Designing a nanobody against a bacterial Sm domain-containing protein

A protein surface built from β-strands and loops poses two chemical problems at once. Its nonpolar side chains reward close packing, while its polar groups, including those of the backbone, need new hydrogen-bond partners when a binder displaces water. Here the surface belongs to a bacterial Sm domain-containing protein, and the binder is a nanobody (VHH).

Target sequence: MLKKQTLFDDFLRGLLEENADVSIFLINGVRLQGWLDAFDDQVIILKGDLMQLVFRHAVSTVVPNKNVAIPELSKGARV

Starting nanobody: EVQLQASGGGFVQPGGSLRLSCAASGATLSTYAAGWFRQAPGKEREFVSAILGGDSTTHYYADSVKGRFTISRDNSKNTVYLQMNSLRAEDTATYYCAWMKDTGLVLANIYWGQGTQVTVSS

Modelled complex:
């Protein structure tokens, strides 16, 4: 798979800039909840009661807990 | 009771080098991941680097420090190190070490050390 900027990276960046509350679902079914603090191509830093470093390869789904203005699936049009 | 002692900070000119160390006592943490975070005045704490525990040599770096900083550990001394080269003014911050439990999917349950100040100024 080619390494390039993806819709997923754009999604994460939007969540980071908005300080959105998110749920991160891991590939083993565990749900984590918090705010994105940072991310790169290998890890996501999730802040909550604890700081957690989440491996990107372990992530199944990232779900914002609130409506946020991010370039996700239903909001493909540019402003 | 886990105690973390960070050291090695100081004043350095741009382009210079420093080596931070953080020794843990009060528990065997050889299976824990270890890492470094930093906080500049008026900013939130940010991730710098992490290294997995056990026999792993797997490590992670923030984009801003890749190629300049090197993390390592010595399990016989319960110590993690951060070699910082080619330092820049924007690296000025209080640096905190952390020890994190590795669940295989996430590093969690952070023990924090006291910070050590790094100041990069001409």
């Amino acid at each position: 798979m080619l390494k390039k900027q993806t819709l997923f990276d754009d999604f994460l960046r939007g969540l980071l800039e908005e300080n959105a509350d998110v749920s991160i679902f891991l590939i083993n079914g565990v749900r984590l909840q918090g705010w994105l603090d940072a991310f790169d191509d290998q890890v996501i830093i999730l802040k909550g009661d604890l700081m957690q470093l989440v491996f990107r390869h372990a992530v199944s789904t990232v779900v914002p807990n609130k409506n946020v203005a991010i370039p996700e699936l239903s909001k493909g049009a540019r402003v | 009771e886990v105690q973390l002692q960070a050291s090695g900070g100081g004043f350095v000119q741009p382009g210079g080098s420093l080596r931070l160390s953080c020794a843990a006592s009060g528990a065997t943490l050889s299976t824990y991941a270890a890492g470094w975070f930093r906080q500049a005045p008026g900013k939130e704490r940010e991730f710098v680097s992490a290294i997995l525990g056990g026999d792993s040599t797997t490590h992670y770096y923030a984009d801003s420090v890749k190629g300049r900083f090197t993390i390592s550990r010595d399990n016989s001394k319960n110590t993690v190190y951060l070699q910082m080269n080619s330092l820049r003014a924007e690296d000025t911050a209080t640096y905190y070490c952390a020890w994190m439990k590795d669940t295989g999917l996430v590093l969690a349950n952070i023990y924090w050390g006291q910070g050590t100040q790094v100041t990069v100024s001409s």

All structures and binding effects described here are computed, not measured. Residues are numbered sequentially along each chain, without an antibody numbering scheme. Each design is made from, and compared with, the best one so far, called the template. The first template is the starting nanobody, which cannot be placed on the target with confidence.

1. The changes A50I and N109H, in the nanobody's binding loops CDR2 and CDR3 respectively, are predicted to be deleterious. Both add bulk, one as a branched hydrocarbon and the other as an imidazole ring. Neither this design nor the template has a reliable position on the target, so contacts cannot explain the difference.

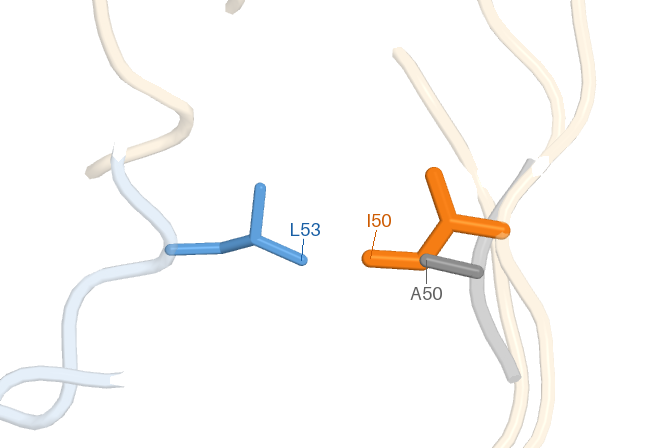
A50I is shown with target Leu53, with the old side chain in gray, the new one in orange and the target in blue. Here and below, any dashes link polar atoms that lie close in one sampled model; some don't hold up in repeat predictions, and the text doesn't count them.

2. With G104K in CDR3, predicted binding is reduced. Lysine adds a long, positively charged side chain and restricts a backbone that glycine leaves flexible. The loop may need that freedom, although the complex is too uncertain to confirm it.

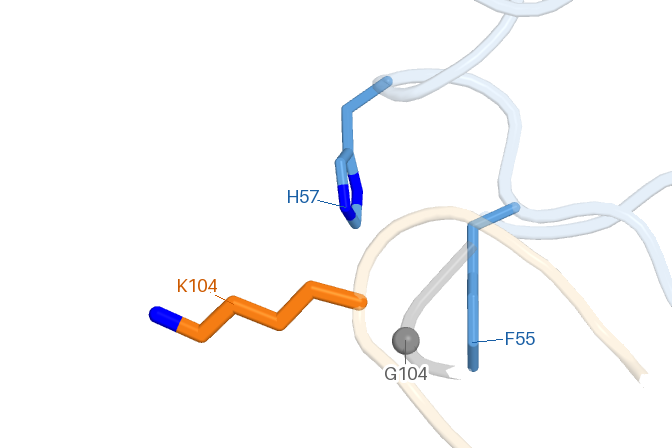
G104K is shown with target Phe55 and His57.

3. The L107M design underperforms in silico. This CDR3 position stays hydrophobic but trades a branched side chain for a more flexible thioether. No dependable binding mode emerges, so a preference for the shape of leucine is only a tentative reading.

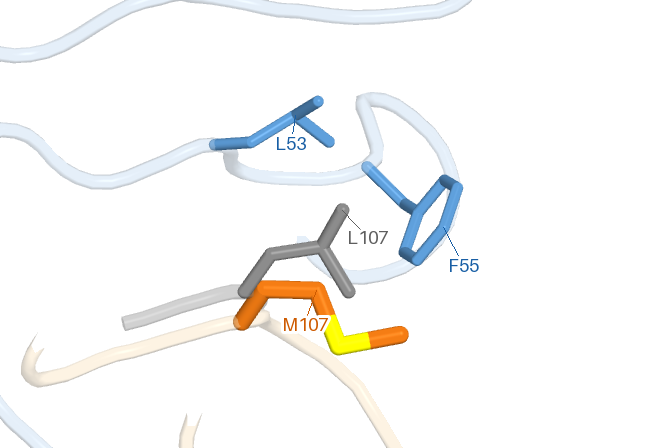
L107M is shown with target Leu53 and Phe55.

4. Combining L52F in CDR2 with V106L in CDR3 makes the modelled interaction weaker. Both changes enlarge a nonpolar side chain, yet the nanobody's placement remains unsettled. Because they arrive together, the loss cannot be assigned to either one.

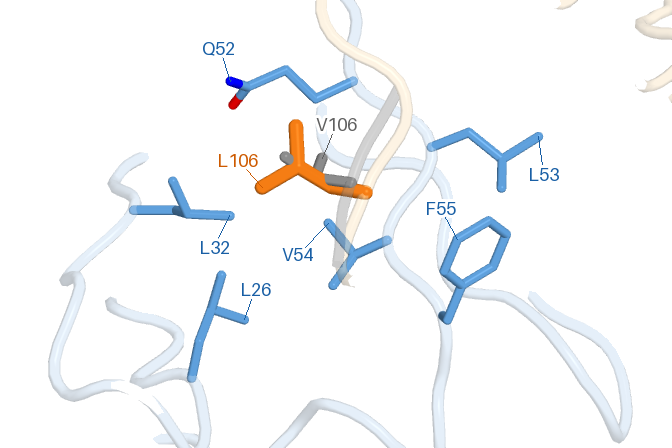
V106L is shown with target Leu26, Leu32 and Gln52 through Phe55.

5. A design carrying L105S, V106W and L107F is predicted to bind worse. Three consecutive aliphatic residues of CDR3 become a small alcohol and two large aromatics. This reshapes the loop's surface considerably without producing a credible complex.

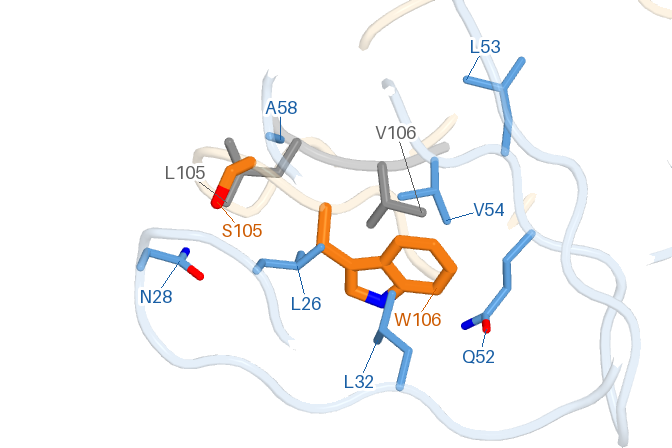
V106W and L105S are shown with target residues including Leu26, Asn28, Leu32 and Val54.

6. D102N and L107I together reduce predicted binding. The first removes a negative charge from CDR3, and the second moves a side-chain branch next to the backbone. Both are conservative substitutions, and there are no trustworthy contacts to account for their cost.

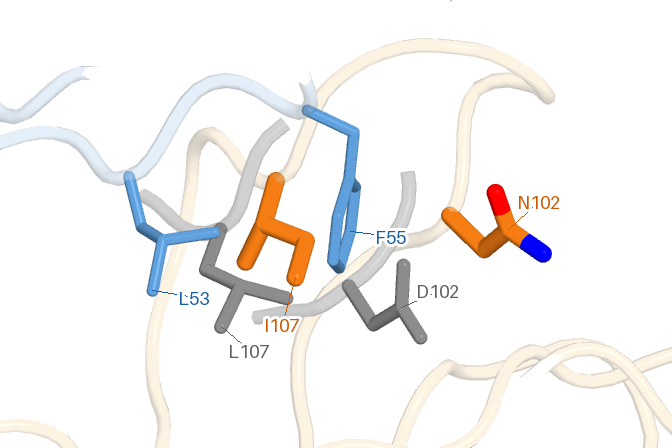
L107I and D102N are shown with target Leu53 and Phe55.

7. The pair L52T and L105V is predicted to be deleterious. A leucine in each of CDR2 and CDR3 gives way to a shorter, β-branched residue. Lost hydrophobic reach is a possible cause, but the binding geometry is still undefined.

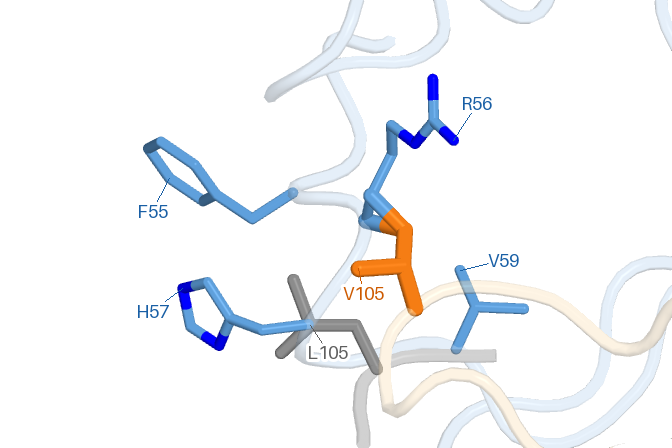
L105V is shown with target Phe55, Arg56, His57 and Val59, with the old binder superimposed on the new pose.

8. With L105W alone, the modelled interaction gets weaker. Tryptophan offers more nonpolar surface than leucine, but as a rigid, flat ring. The design finds no convincing orientation, which suggests that bulk at this CDR3 position is not enough to anchor it.

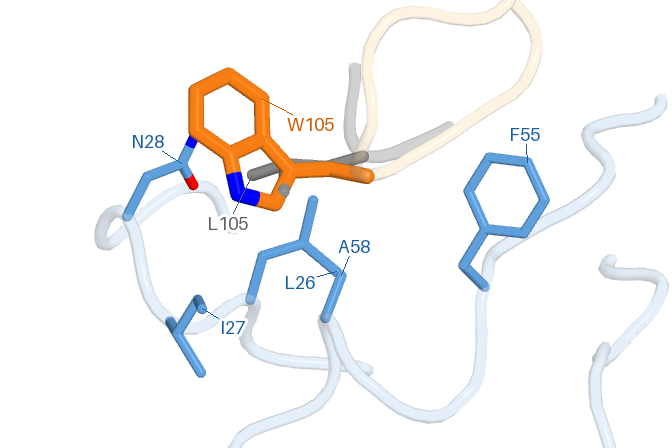
L105W is shown with target Leu26, Ile27, Asn28, Phe55 and Ala58.

9. The design with G104P and L105I underperforms in silico. Proline and β-branched isoleucine both narrow the conformations open to CDR3. They may hold the loop in an unsuitable shape, though no reliable complex is available to test the idea.

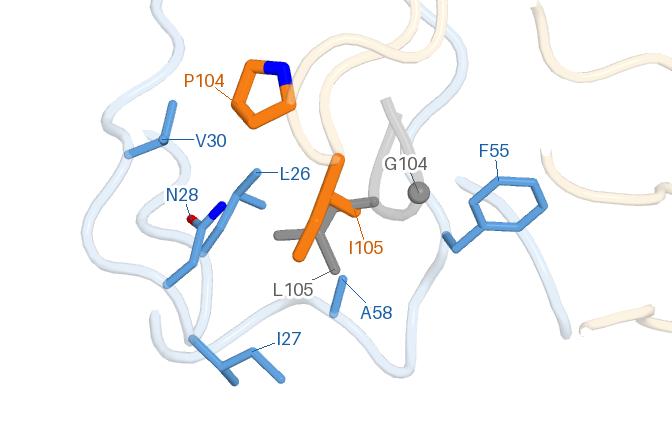
L105I and G104P are shown with target Leu26, Ile27, Asn28, Val30, Phe55 and Ala58.

10. Predicted binding is reduced by L105I with L107E. One CDR3 leucine becomes its isomer, while the other is replaced by an acidic residue that is costly to bury. The placement is again uncertain, and the starting nanobody remains the template.

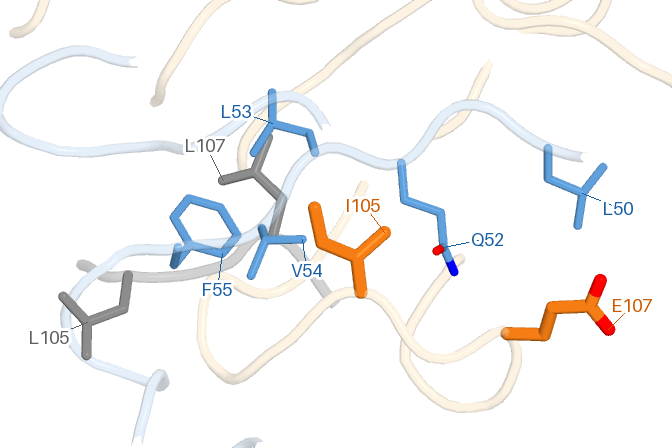
L105I and L107E are shown with target Leu50 and Gln52 through Phe55, with the old binder superimposed on the new pose.

11. The A108T design is predicted to bind better, and it becomes the template. The nanobody now takes a defined position, in which Thr108 of CDR3 rests against target Leu50 and Gln52 and forms a hydrogen bond to Gln52. Threonine supplies a hydroxyl group that alanine lacks, along with more surface for packing. This suits a polar amide next to a leucine, and it plausibly helps to fix the loop along the target strand.

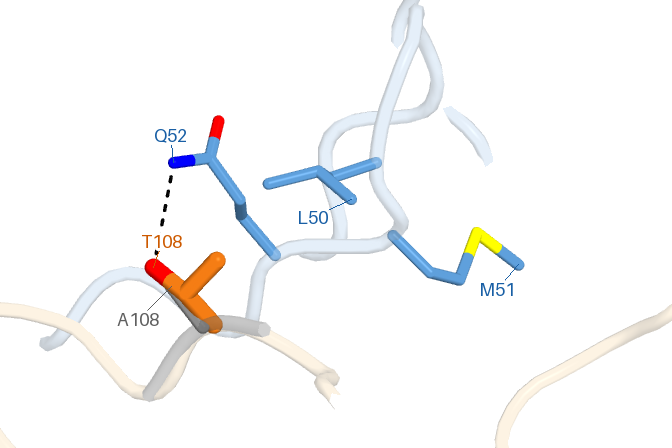
A108T is shown with target Leu50, Met51 and Gln52.

12. With L105M and N109P in CDR3, the modelled interaction gets stronger, and both changes are kept. Like the leucine before it, Met105 lies against target Leu26, Ile27, Asn28 and Ala58 and shares a backbone hydrogen bond with target Phe55. Pro109 only grazes target Met51, giving up the hydrogen bonds that Asn109 makes to that residue's backbone, and binder Thr108 loses its contact with target Leu50. The contacts therefore do not explain the gain. Methionine may fit more comfortably, or proline may preorganize the loop, but the two effects cannot be separated.

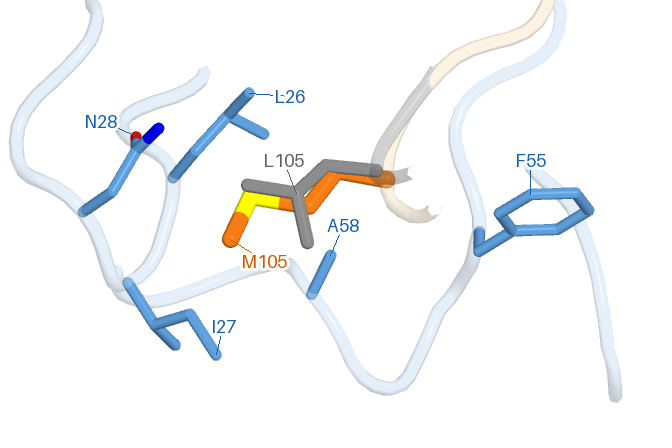
L105M is shown with target Leu26, Ile27, Asn28, Phe55 and Ala58.

13. L52W and V106L together are predicted to be beneficial, and both pass into the template. In CDR2, Leu52 contacts only target Phe55, whereas Trp52 spans Leu53 and Phe55. In CDR3, Leu106 keeps the valine's contacts with target Gln52 and Val54 and also reaches Leu32. The wider hydrophobic coverage appears to outweigh a lost contact between binder Tyr60 and target Phe55. V106L also occurs in the weaker design 4, so the result may depend on its partner at position 52 or on the changes adopted since.

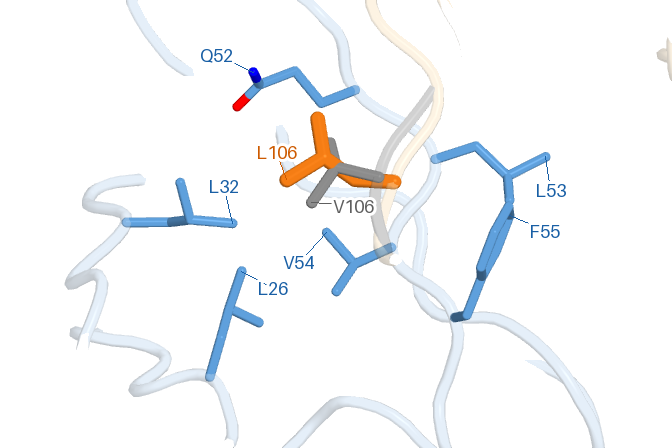
V106L is shown with target Leu26, Leu32 and Gln52 through Phe55.

14. A design with W52Y, D102E and P109A is predicted to bind far worse, and it is discarded. In the template, Trp52 covers target Leu53 and Phe55, Asp102 brushes Phe55, and Pro109 now sits against target Met51. After the changes, the nanobody has no dependable position. A smaller ring at 52 or a looser backbone at 109 could be responsible, and the longer acid at 102 cannot be excluded.

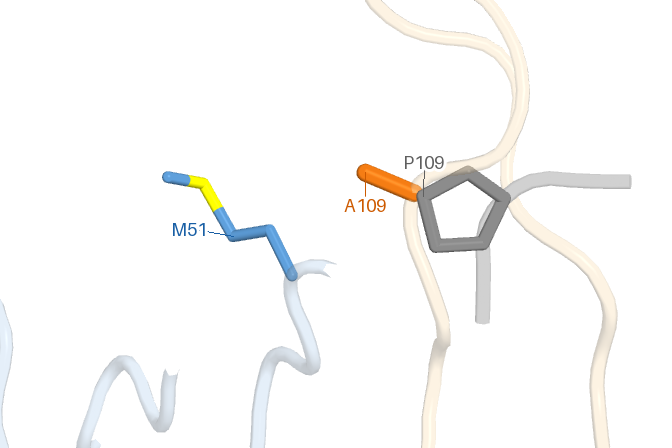
P109A is shown with target Met51.

15. A50S with G104P sharply reduces predicted binding, so the template stands. Binder Ala50 makes only marginal contact with target Leu53, as does Gly104 with target Phe55 and His57, yet the defined binding mode disappears. Designs 2 and 9 also replace Gly104 and also lose ground. The loop may depend on glycine's small size or backbone freedom, although a polar serine near Leu53 could contribute here.

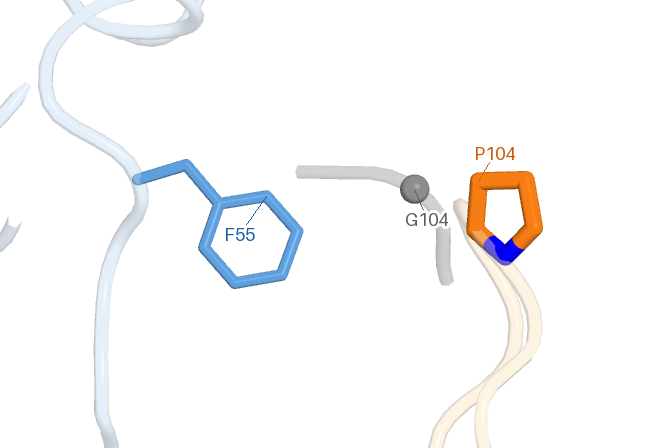
G104P is shown with target Phe55, with the variant superimposed on the template's pose.

16. The design combining T58S in CDR2 with K101S and D102N in CDR3 outperforms the template in silico, and all three changes are carried forward. Binder positions 58 and 101 have no persistent contact with the target before or after, and Asn102 skims target Phe55 just as the aspartate does. Direct contacts thus offer no explanation. Removing two adjacent charges might alter the loop's conformation or solvation, but no single change can take the credit.

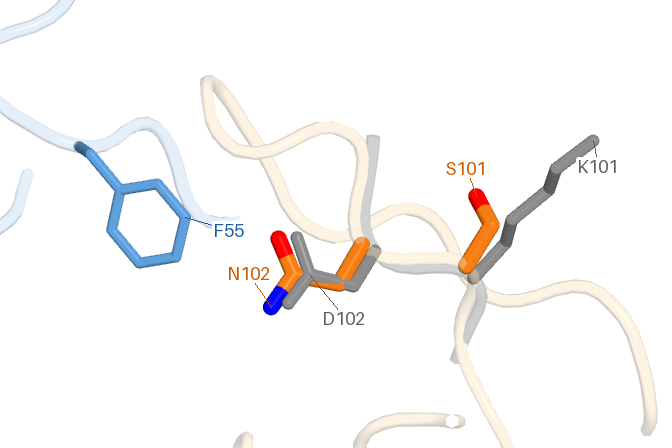
D102N and K101S are shown with target Phe55.

17. L107E is predicted to be strongly deleterious and is not kept. Binder Leu107 forms a backbone hydrogen bond with target Leu53 and nestles against Leu53 and Phe55, whereas the glutamate design cannot be placed reliably. Glutamate could in principle make the same backbone bond, so the side chain is the likely cause. Its carboxylate would have to shed water beside two hydrophobic residues that offer no compensation.

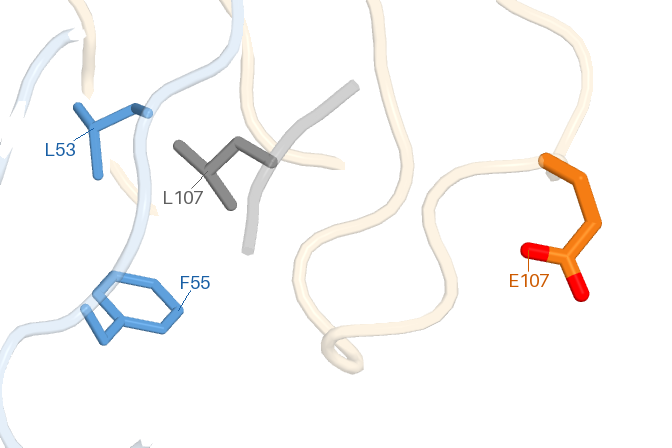
L107E is shown with target Leu53 and Phe55, with the variant superimposed on the template's pose.

18. With N102H, G104E and L107D, the modelled interaction gets much weaker, and the template is retained. Binder Asn102 and Gly104 lie at the fringe of target Phe55, while Leu107 engages both Phe55 and Leu53. No credible complex survives their replacement. The acid at 107 echoes designs 10 and 17, and the loss of glycine echoes designs 2, 9 and 15, but the share of each change is unknown.

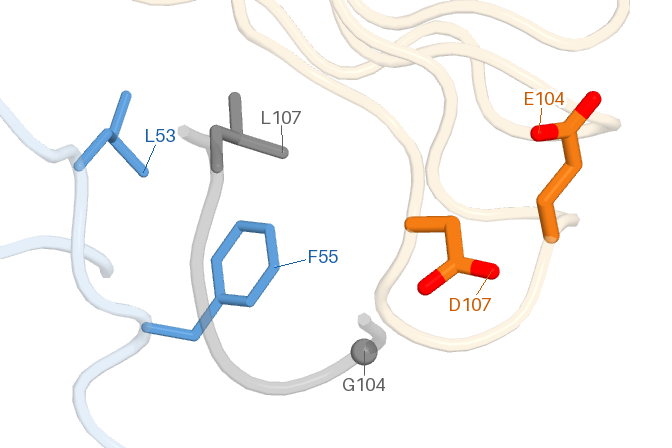
L107D and G104E are shown with target Leu53 and Phe55, with the variant superimposed on the template's pose.

The best design overall is design 16, which carries L52W, T58S, K101S, D102N, L105M, V106L, A108T and N109P. It is predicted to bind far better than the starting nanobody, and its interface is modelled with confidence.

Final nanobody: EVQLQASGGGFVQPGGSLRLSCAASGATLSTYAAGWFRQAPGKEREFVSAIWGGDSTSHYYADSVKGRFTISRDNSKNTVYLQMNSLRAEDTATYYCAWMSNTGMLLTPIYWGQGTQVTVSS

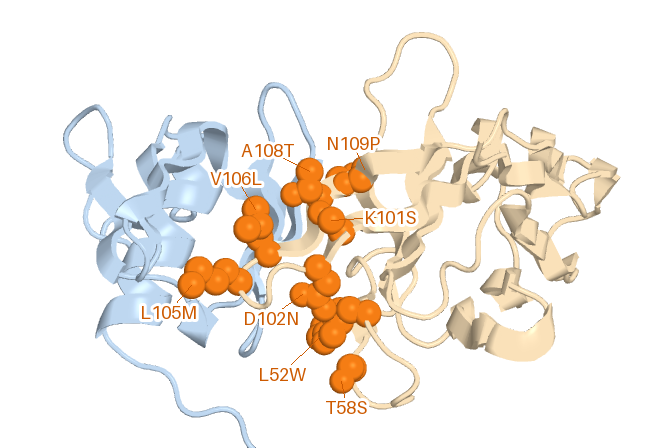
The final complex is shown with the target in pale blue, the binder in pale orange and the side chains that differ from the start as orange spheres.

The predictions favor a binder whose CDR3 pairs with the target strand running from Met51 to Phe55. Backbone hydrogen bonds join binder Met105 to target Phe55 and binder Leu107 to target Leu53, and the side chains around them are mostly aliphatic. Position 105 suits a flexible nonpolar residue against target Leu26, Ile27, Asn28 and Ala58. Leucine at 106 reaches target Leu32 and Val54, and leucine at 107 covers Leu53 and Phe55. At 108, a small polar threonine hydrogen-bonds to target Gln52, and this is the only gain traced to a single change.

Outside CDR3, the favored design places a large aromatic residue, Trp52, over target Leu53 and Phe55. The nanobody framework extends this nonpolar contact, with Phe37, Phe47 and Tyr60 together covering target Val43, Ile45, Met51 and Leu53. Charge is accommodated where it has a partner: binder Glu44 forms a salt bridge with target Lys47, which also hydrogen-bonds to the backbone of binder Arg45.

The predictions disfavor replacing binder Gly104 or Leu107, since every design that does so underperforms, and they give no support to tryptophan at 105. Above all, they favor keeping acidic side chains away from the hydrophobic patch formed by target Leu53 and Phe55.